A minibinder against the RCK domain of TrkA

The RCK N-terminal domain of the potassium uptake protein TrkA from Halomonas elongata poses a mixed chemical problem. A strand with backbone groups open to hydrogen bonding runs between hydrophobic patches, with lysines at one end, and a 73-residue minibinder must accommodate all three kinds of surface. The structures and binding effects described here may be plausible, but they are computed, not measured.

Target sequence: FRRVVIVGGGNIGERLAEHLEHSHQVKIVEHNLERCTQLSERLDRTVVLHGSATSKRLLEEENIEDCDIFCALTNDDEVNIMSSMLAKRMGAKKVLTLINNAAYVDLVQGGEIDIAI

Starting binder: DPRDYVPIIAEIKRPTAESQREVEKIIKIVVEGVQFNDPRLKVIQVKLVYFIDPDDGLLTLRITVKFHRQPNQ

Predicted starting complex, target first:
Amino acid sequence: FRRVVIVGGGNIGERLAEHLEHSHQVKIVEHNLERCTQLSERLDRTVVLHGSATSKRLLEEENIEDCDIFCALTNDDEVNIMSSMLAKRMGAKKVLTLINNAAYVDLVQGGEIDIAI
Amino acid sequence: DPRDYVPIIAEIKRPTAESQREVEKIIKIVVEGVQFNDPRLKVIQVKLVYFIDPDDGLLTLRITVKFHRQPNQ
């Protein structure tokens, strides 16, 4: 368990990287360039990638299929769900998905969030 | 009330006690971040389900964390 990919450089993603970056190989995918700069200044060992987490090319170039855990933690539920599904189909062994909007919970009424996995 | 829930969902292929424990540590960090962003959220359920994923035939552990958002008075 060495390689962690985090989608989203918001407060949650940065917090996770801070906890893991000295014991793991951490990469954050962040779409906002200014936020990427802030993260690079604040984080010690985390690799900050400017790009789209739903870009198959980016995920392939970073060998996301070989990551030990993929964590989708943006504030955009559609990005979180789509990137998690793509990573899973590409072979990621552990995928964690955050759903921010209670409306998506209602959409999958029945006690399971199958779309996110 | 389903409208008050915010889930975190993790899946682990071919789970072991070690891999489950490692993911649970990550889940705890994420839970703390969610609660920092919205202090009204409380964890009300942690659900563990083992299944054979029909897509790849692999034993899979799904961990779901549900929050309840305390309503405003």

At the start, the binder's first strand pairs with the target strand while its helix lies across an adjoining patch. Residues belong to the binder unless marked as the target's.

The first mutant, Arg3 to Tyr, Ile29 to Gln and Asn37 to Asp, ranks level with the start. On the helix, Gln29 keeps isoleucine's contact with target Leu16 and His19, trading target Arg15 for a hydrogen bond to that histidine. The other sites contribute little contact.

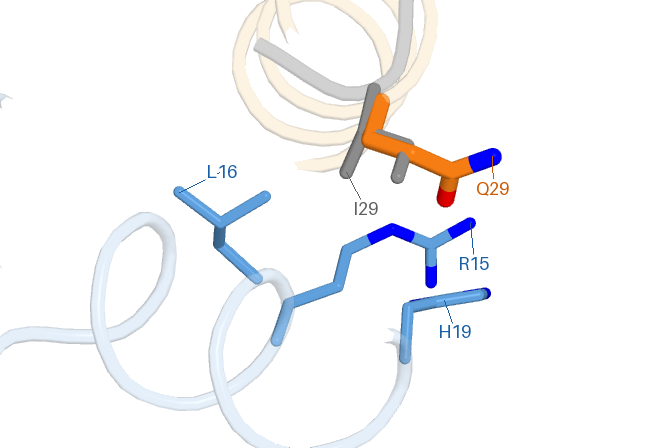
Ile29 to Gln beside target Arg15, Leu16 and His19, with the old side chain gray, the new one orange and target residues blue. Throughout, dashed lines are the polar contacts of just the one model drawn; the text counts only contacts that most of the models share.

Glu22 to Ile with Gly33 to Trp scores far below the start. Glu22 lay against target Phe1, and Gly33 grazed target Ile12 and Arg15. Tryptophan may not fit there, but no reliable pose emerges and neither edit is isolated.

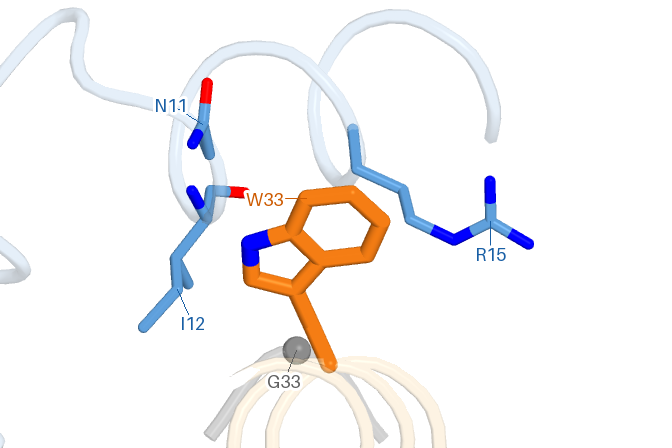
Gly33 to Trp near target Asn11, Ile12 and Arg15.

Pro2 to Asp, Ala17 to Glu and Glu32 to Lys leave predicted affinity about unchanged. None of the new charges finds a steady partner. Arg3 gains a hydrogen bond to target Asn101, while Glu11 loses its salt bridge to target Lys88.

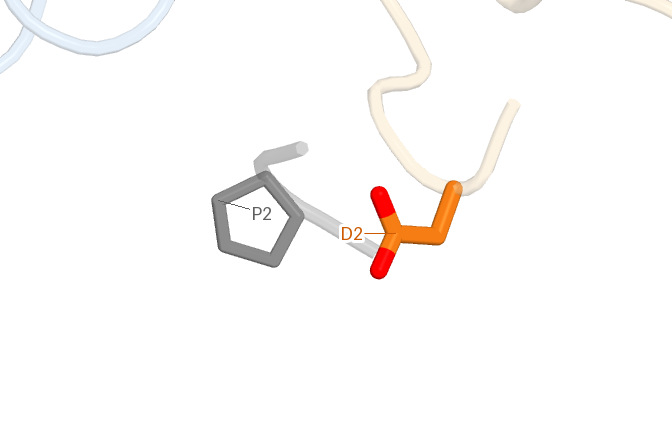
Pro2 to Asp, with the old binder laid onto the new pose and no target residue close enough to draw.

With Ile12 to Asp, Val23 to Glu and Ile26 to Phe, the design again ties with the start. In a shifted pose, Asp12 forms a salt bridge with target Lys94, which position 23 releases. The larger Phe26 extends its hydrophobic contact to target Val4 and His24, without net benefit.

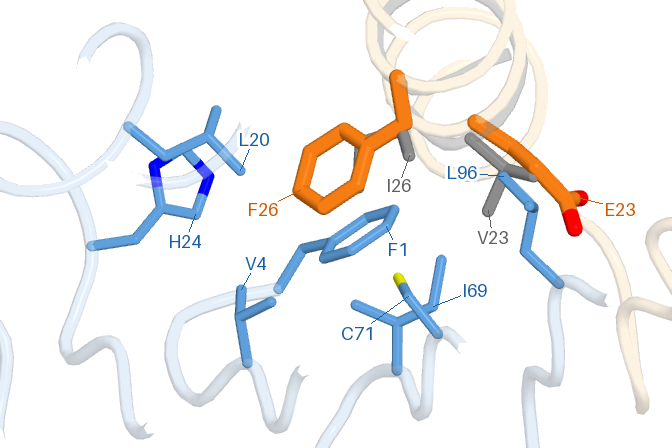
Ile26 to Phe and Val23 to Glu among target Phe1, Val4, Leu20, His24 and Ile69.

Pro2 to Thr, Glu11 to Leu and Lys13 to Tyr rank better and are carried forward as the running best. Leu11 gives up the salt bridge to rest on target Val95 and Leu96, and Tyr13 removes a positive charge near target Lys88. Both lose their backbone bonds as the pose shifts, and Ile8 replaces Pro7 in pairing with target Ile99. No single edit can take the credit.

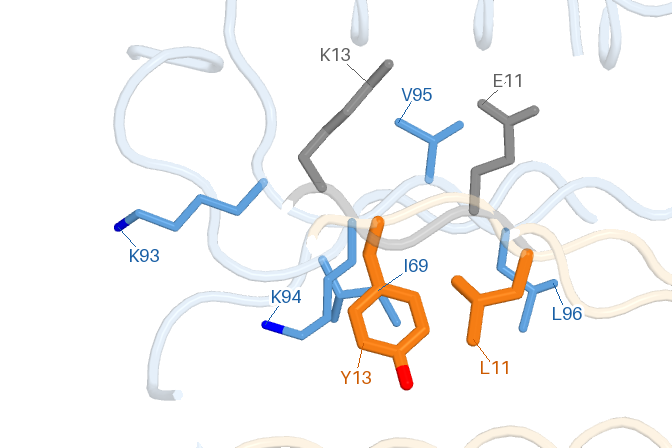
Glu11 to Leu and Lys13 to Tyr near target Lys93, Lys94, Val95 and Leu96, with the old binder laid onto the new pose.

Thr2 to Pro with Pro7 to His is predicted to bind better, becoming the running best. Unlike proline, histidine has a backbone NH to donate, which may suit strand pairing. His7 bonds to the backbone of target Ile99 and meets target Ala102 and Val105, and Ile9 pairs again with target Thr97. Where Thr2 was free, the restored Pro2 engages target Ala102 and Ala103.

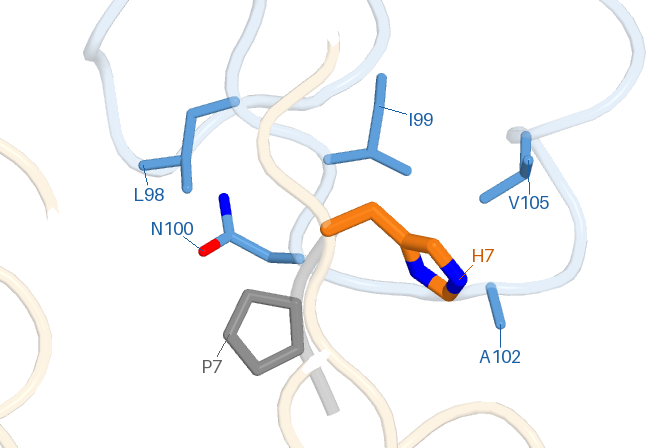
Pro7 to His beside target Ile99, Asn100, Ala102 and Val105.

Ile9 to Gln, Tyr13 to Gln and Phe51 to Asn score alongside the running best. The glutamines keep the backbone bonds to target Thr97 and Lys93, which may matter more than the side-chain contacts they exchange. Phe51 was only marginally involved.

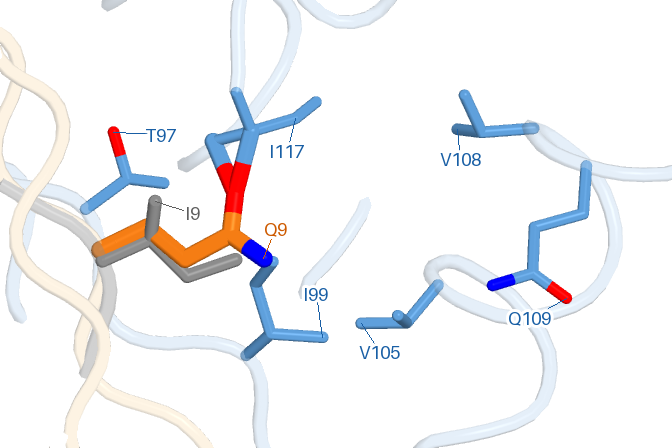
Ile9 to Gln among target Thr97, Ile99, Val108 and Ile117.

Predicted affinity is slightly lower for His7 to Trp, Leu11 to Phe and Asn37 to Leu. Each adds nonpolar contact, but Leu37 forfeits a hydrogen bond to target Asn11, and Pro2 leaves target Ala102. Those losses may outweigh the gains.

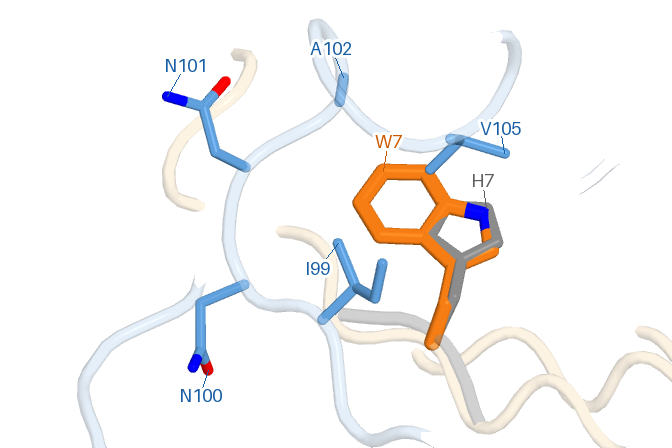
His7 to Trp beside target Ile99, Ala102 and Val105.

Asn37 to Ser, Phe51 to Tyr and Asp53 to Gln make little difference to the ranking. Ser37 drops the hydrogen bond to target Asn11 and Gln53 the salt bridge to target Lys88, suggesting neither is essential, although Thr64 gains a hydrogen bond to target Gln109.

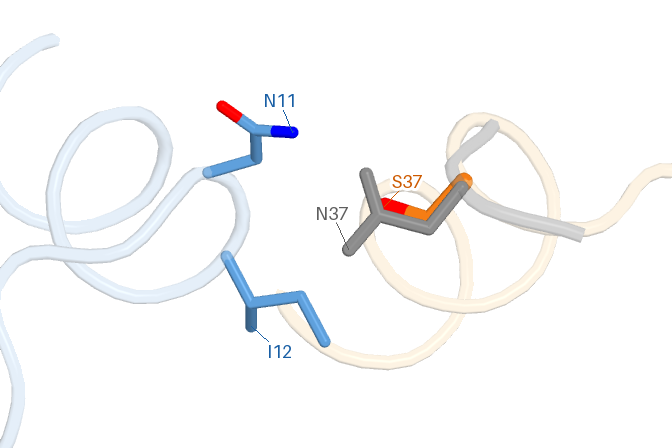
Asn37 to Ser near target Asn11 and Ile12.

Ile8 to Val with Glu18 to Gln is predicted to bind about equally well. Valine, also branched and suited to strands, still rests on target Leu96. The lost salt bridge from Glu18 to target Arg2 appears dispensable.

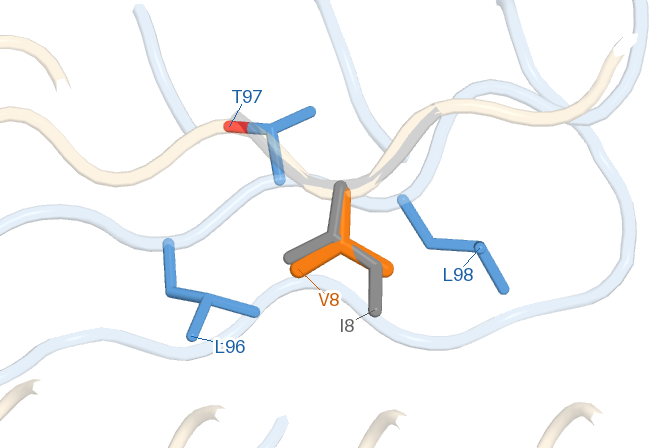
Ile8 to Val beside target Leu96, Thr97 and Leu98.

The ranking holds steady with Ala10 to Val, Leu11 to Ile and Ile27 to Arg. Position 10 stays on target Leu96, position 11 keeps its backbone bond to target Val95, and position 27 remains at the fringe.

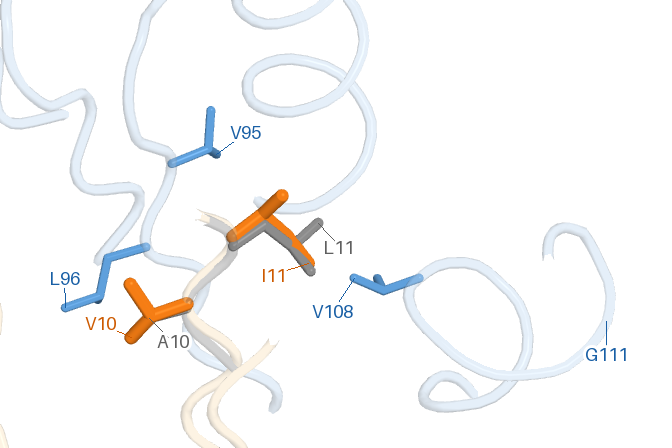
Leu11 to Ile and Ala10 to Val near target Val95, Leu96 and Val108.

Pro2 to Ser, His7 to Trp and Phe51 to Thr rank worse. Trp7 again adds contact with target Ile99, but Ser2 lets go of target Ala102 and Ala103, and Asp53 and Asp55 lose their salt bridges to target Lys88. Both Trp7 mutants lose position 2's hold on target Ala102, so the large ring may disturb that end.

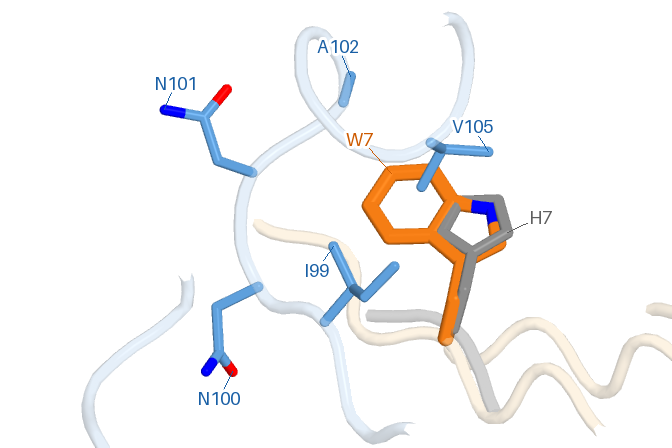
His7 to Trp near target Ile99, Asn100, Asn101 and Ala102.

Pro2 to Phe, Tyr13 to Ser and Pro54 to His match the running best. Phe2 reproduces proline's contacts, and Ser13 sheds tyrosine's packing but retains the backbone bond to target Lys93. His54 stays peripheral in its loop.

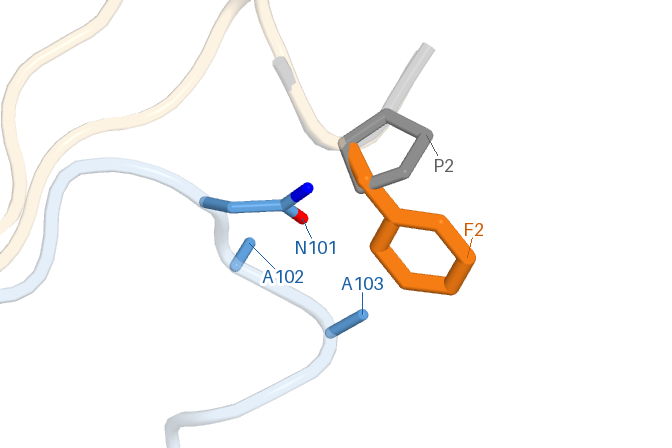
Pro2 to Phe beside target Asn101, Ala102 and Ala103.

Leu11 to Glu, Tyr13 to Lys and Lys66 to Ile score slightly above the running best and are kept. The restored Glu11 and Lys13 preserve backbone pairing, and Glu11 takes over the salt bridge to target Lys88 from Asp53 and Asp55. That pairing may help. Position 66, on the third strand, has no steady target partner, so contacts cannot explain any share it has.

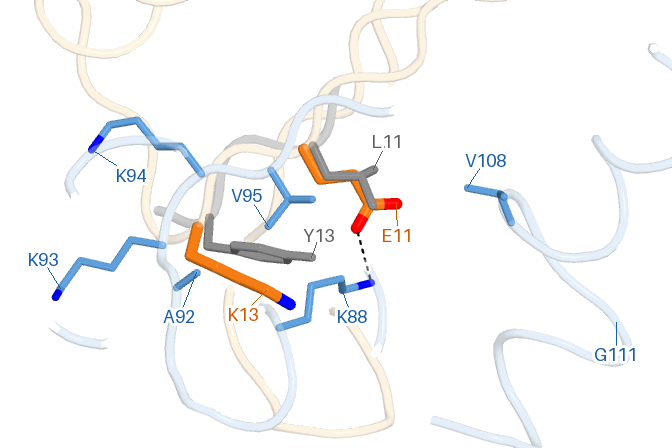
Leu11 to Glu and Tyr13 to Lys near target Lys88, Lys93, Lys94 and Val95.

Lys13 to Trp with Val34 to Ile leaves predicted affinity much as it was. Trp13 spreads across target Lys88, Lys93, Lys94 and Val95 but loses its backbone bond, while Ile34 settles against target Ile12. The changes may offset one another.

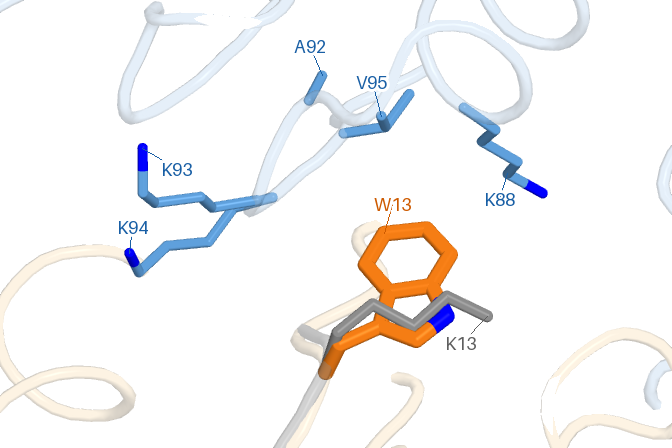
Lys13 to Trp among target Lys88, Lys93, Lys94 and Val95.

A mutant with Tyr5 to Val, Phe36 to Trp and Thr64 to Leu is predicted to bind worse. Val5 meets target Ala102 as Pro2 loses its packing there, and leucine cannot make threonine's hydrogen bond to target Gln109. Either could contribute, as could Trp36, despite having no steady target contact.

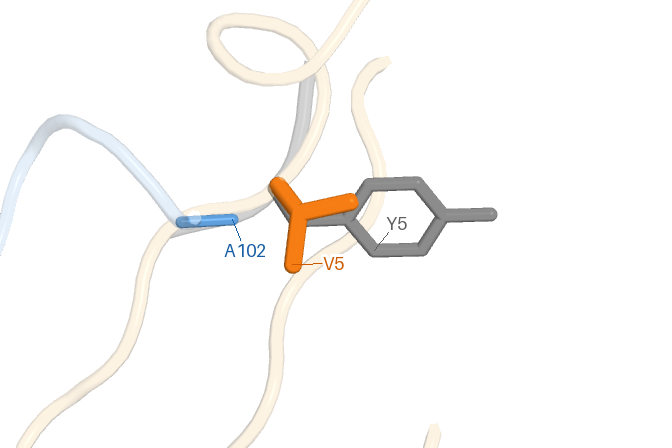
Tyr5 to Val beside target Ala102.

Ile9 to Lys, Lys13 to Gln and Ile29 to Leu rank on a par with the running best. Lys9 loses contact with target Val108 and Gln109, yet both strand positions stay paired. Leu29 keeps isoleucine's partners and adds target Leu20.

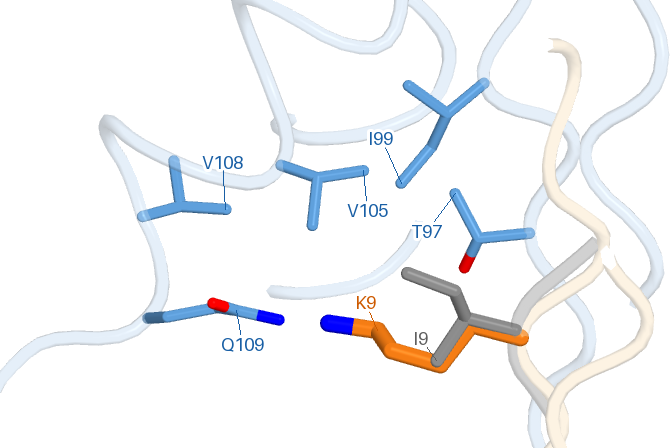
Ile9 to Lys near target Thr97, Val108 and Gln109.

Predicted binding hardly moves with Tyr5 to Leu, His7 to Met and Asp55 to Ile. Met7 keeps the backbone bond to target Ile99, suggesting that histidine's ring is not required. Pro2 detaches, but Leu5 assumes its backbone bond and packing with target Ala102, perhaps compensating.

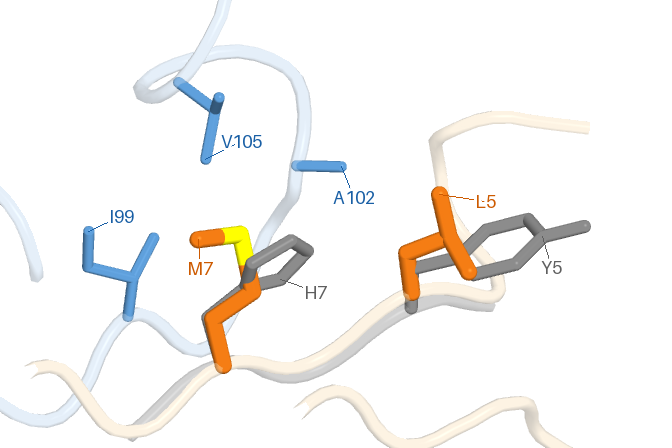
His7 to Met and Tyr5 to Leu beside target Ile99, Ala102 and Val105.

Ile8 to Tyr with Ile12 to Gln scores below the running best. Gln12 still meets target Lys94, while Tyr8 reaches beyond target Leu96 to target Leu73, Thr97 and Leu98. Glu22 and Ile26 both leave target Phe1, so the ring may be displacing the binder's helix.

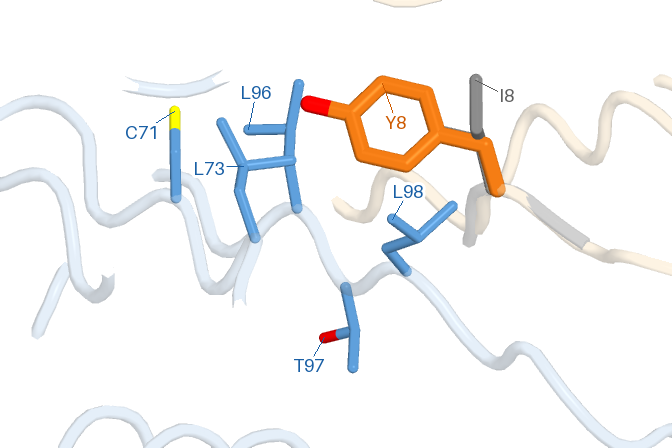
Ile8 to Tyr among target Cys71, Leu73, Leu96, Thr97 and Leu98.

The best design overall is the mutant that introduced Leu11 to Glu, Tyr13 to Lys and Lys66 to Ile. After the reversions, it differs from the start only by Pro7 to His and Lys66 to Ile, yet it ranks far better and has a confidently predicted interface.

Final binder: DPRDYVHIIAEIKRPTAESQREVEKIIKIVVEGVQFNDPRLKVIQVKLVYFIDPDDGLLTLRITVIFHRQPNQ

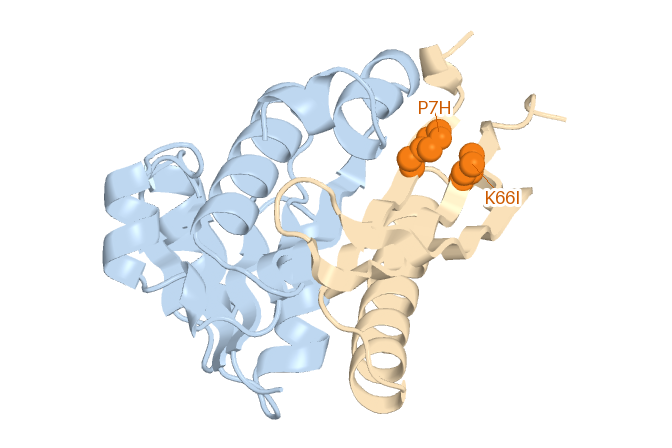
The final complex, with the target pale blue, the binder pale orange and side chains that differ from the start as orange spheres.

The predictions favor a strand whose positions 7, 9, 11 and 13 pair with the backbone of target Ile99, Thr97, Val95 and Lys93. Position 7 appears to want a backbone NH and a moderate side chain, such as histidine or methionine. The other three tolerate varied chemistry, with glutamate at 11 complementing target Lys88. The favored models also keep the binder's N-terminal segment against target Ala102, compact aliphatic residues at 8 and 10 on target Leu96, a hydrophobic residue at 26 among target Phe1, Leu20 and Ile69, and Thr64 within hydrogen-bonding reach of target Gln109.

They argue against proline or tryptophan at 7, tyrosine at 8 and especially tryptophan in place of Gly33, though each warning rests on combined edits. On this surface, added bulk often makes more contact without raising predicted affinity.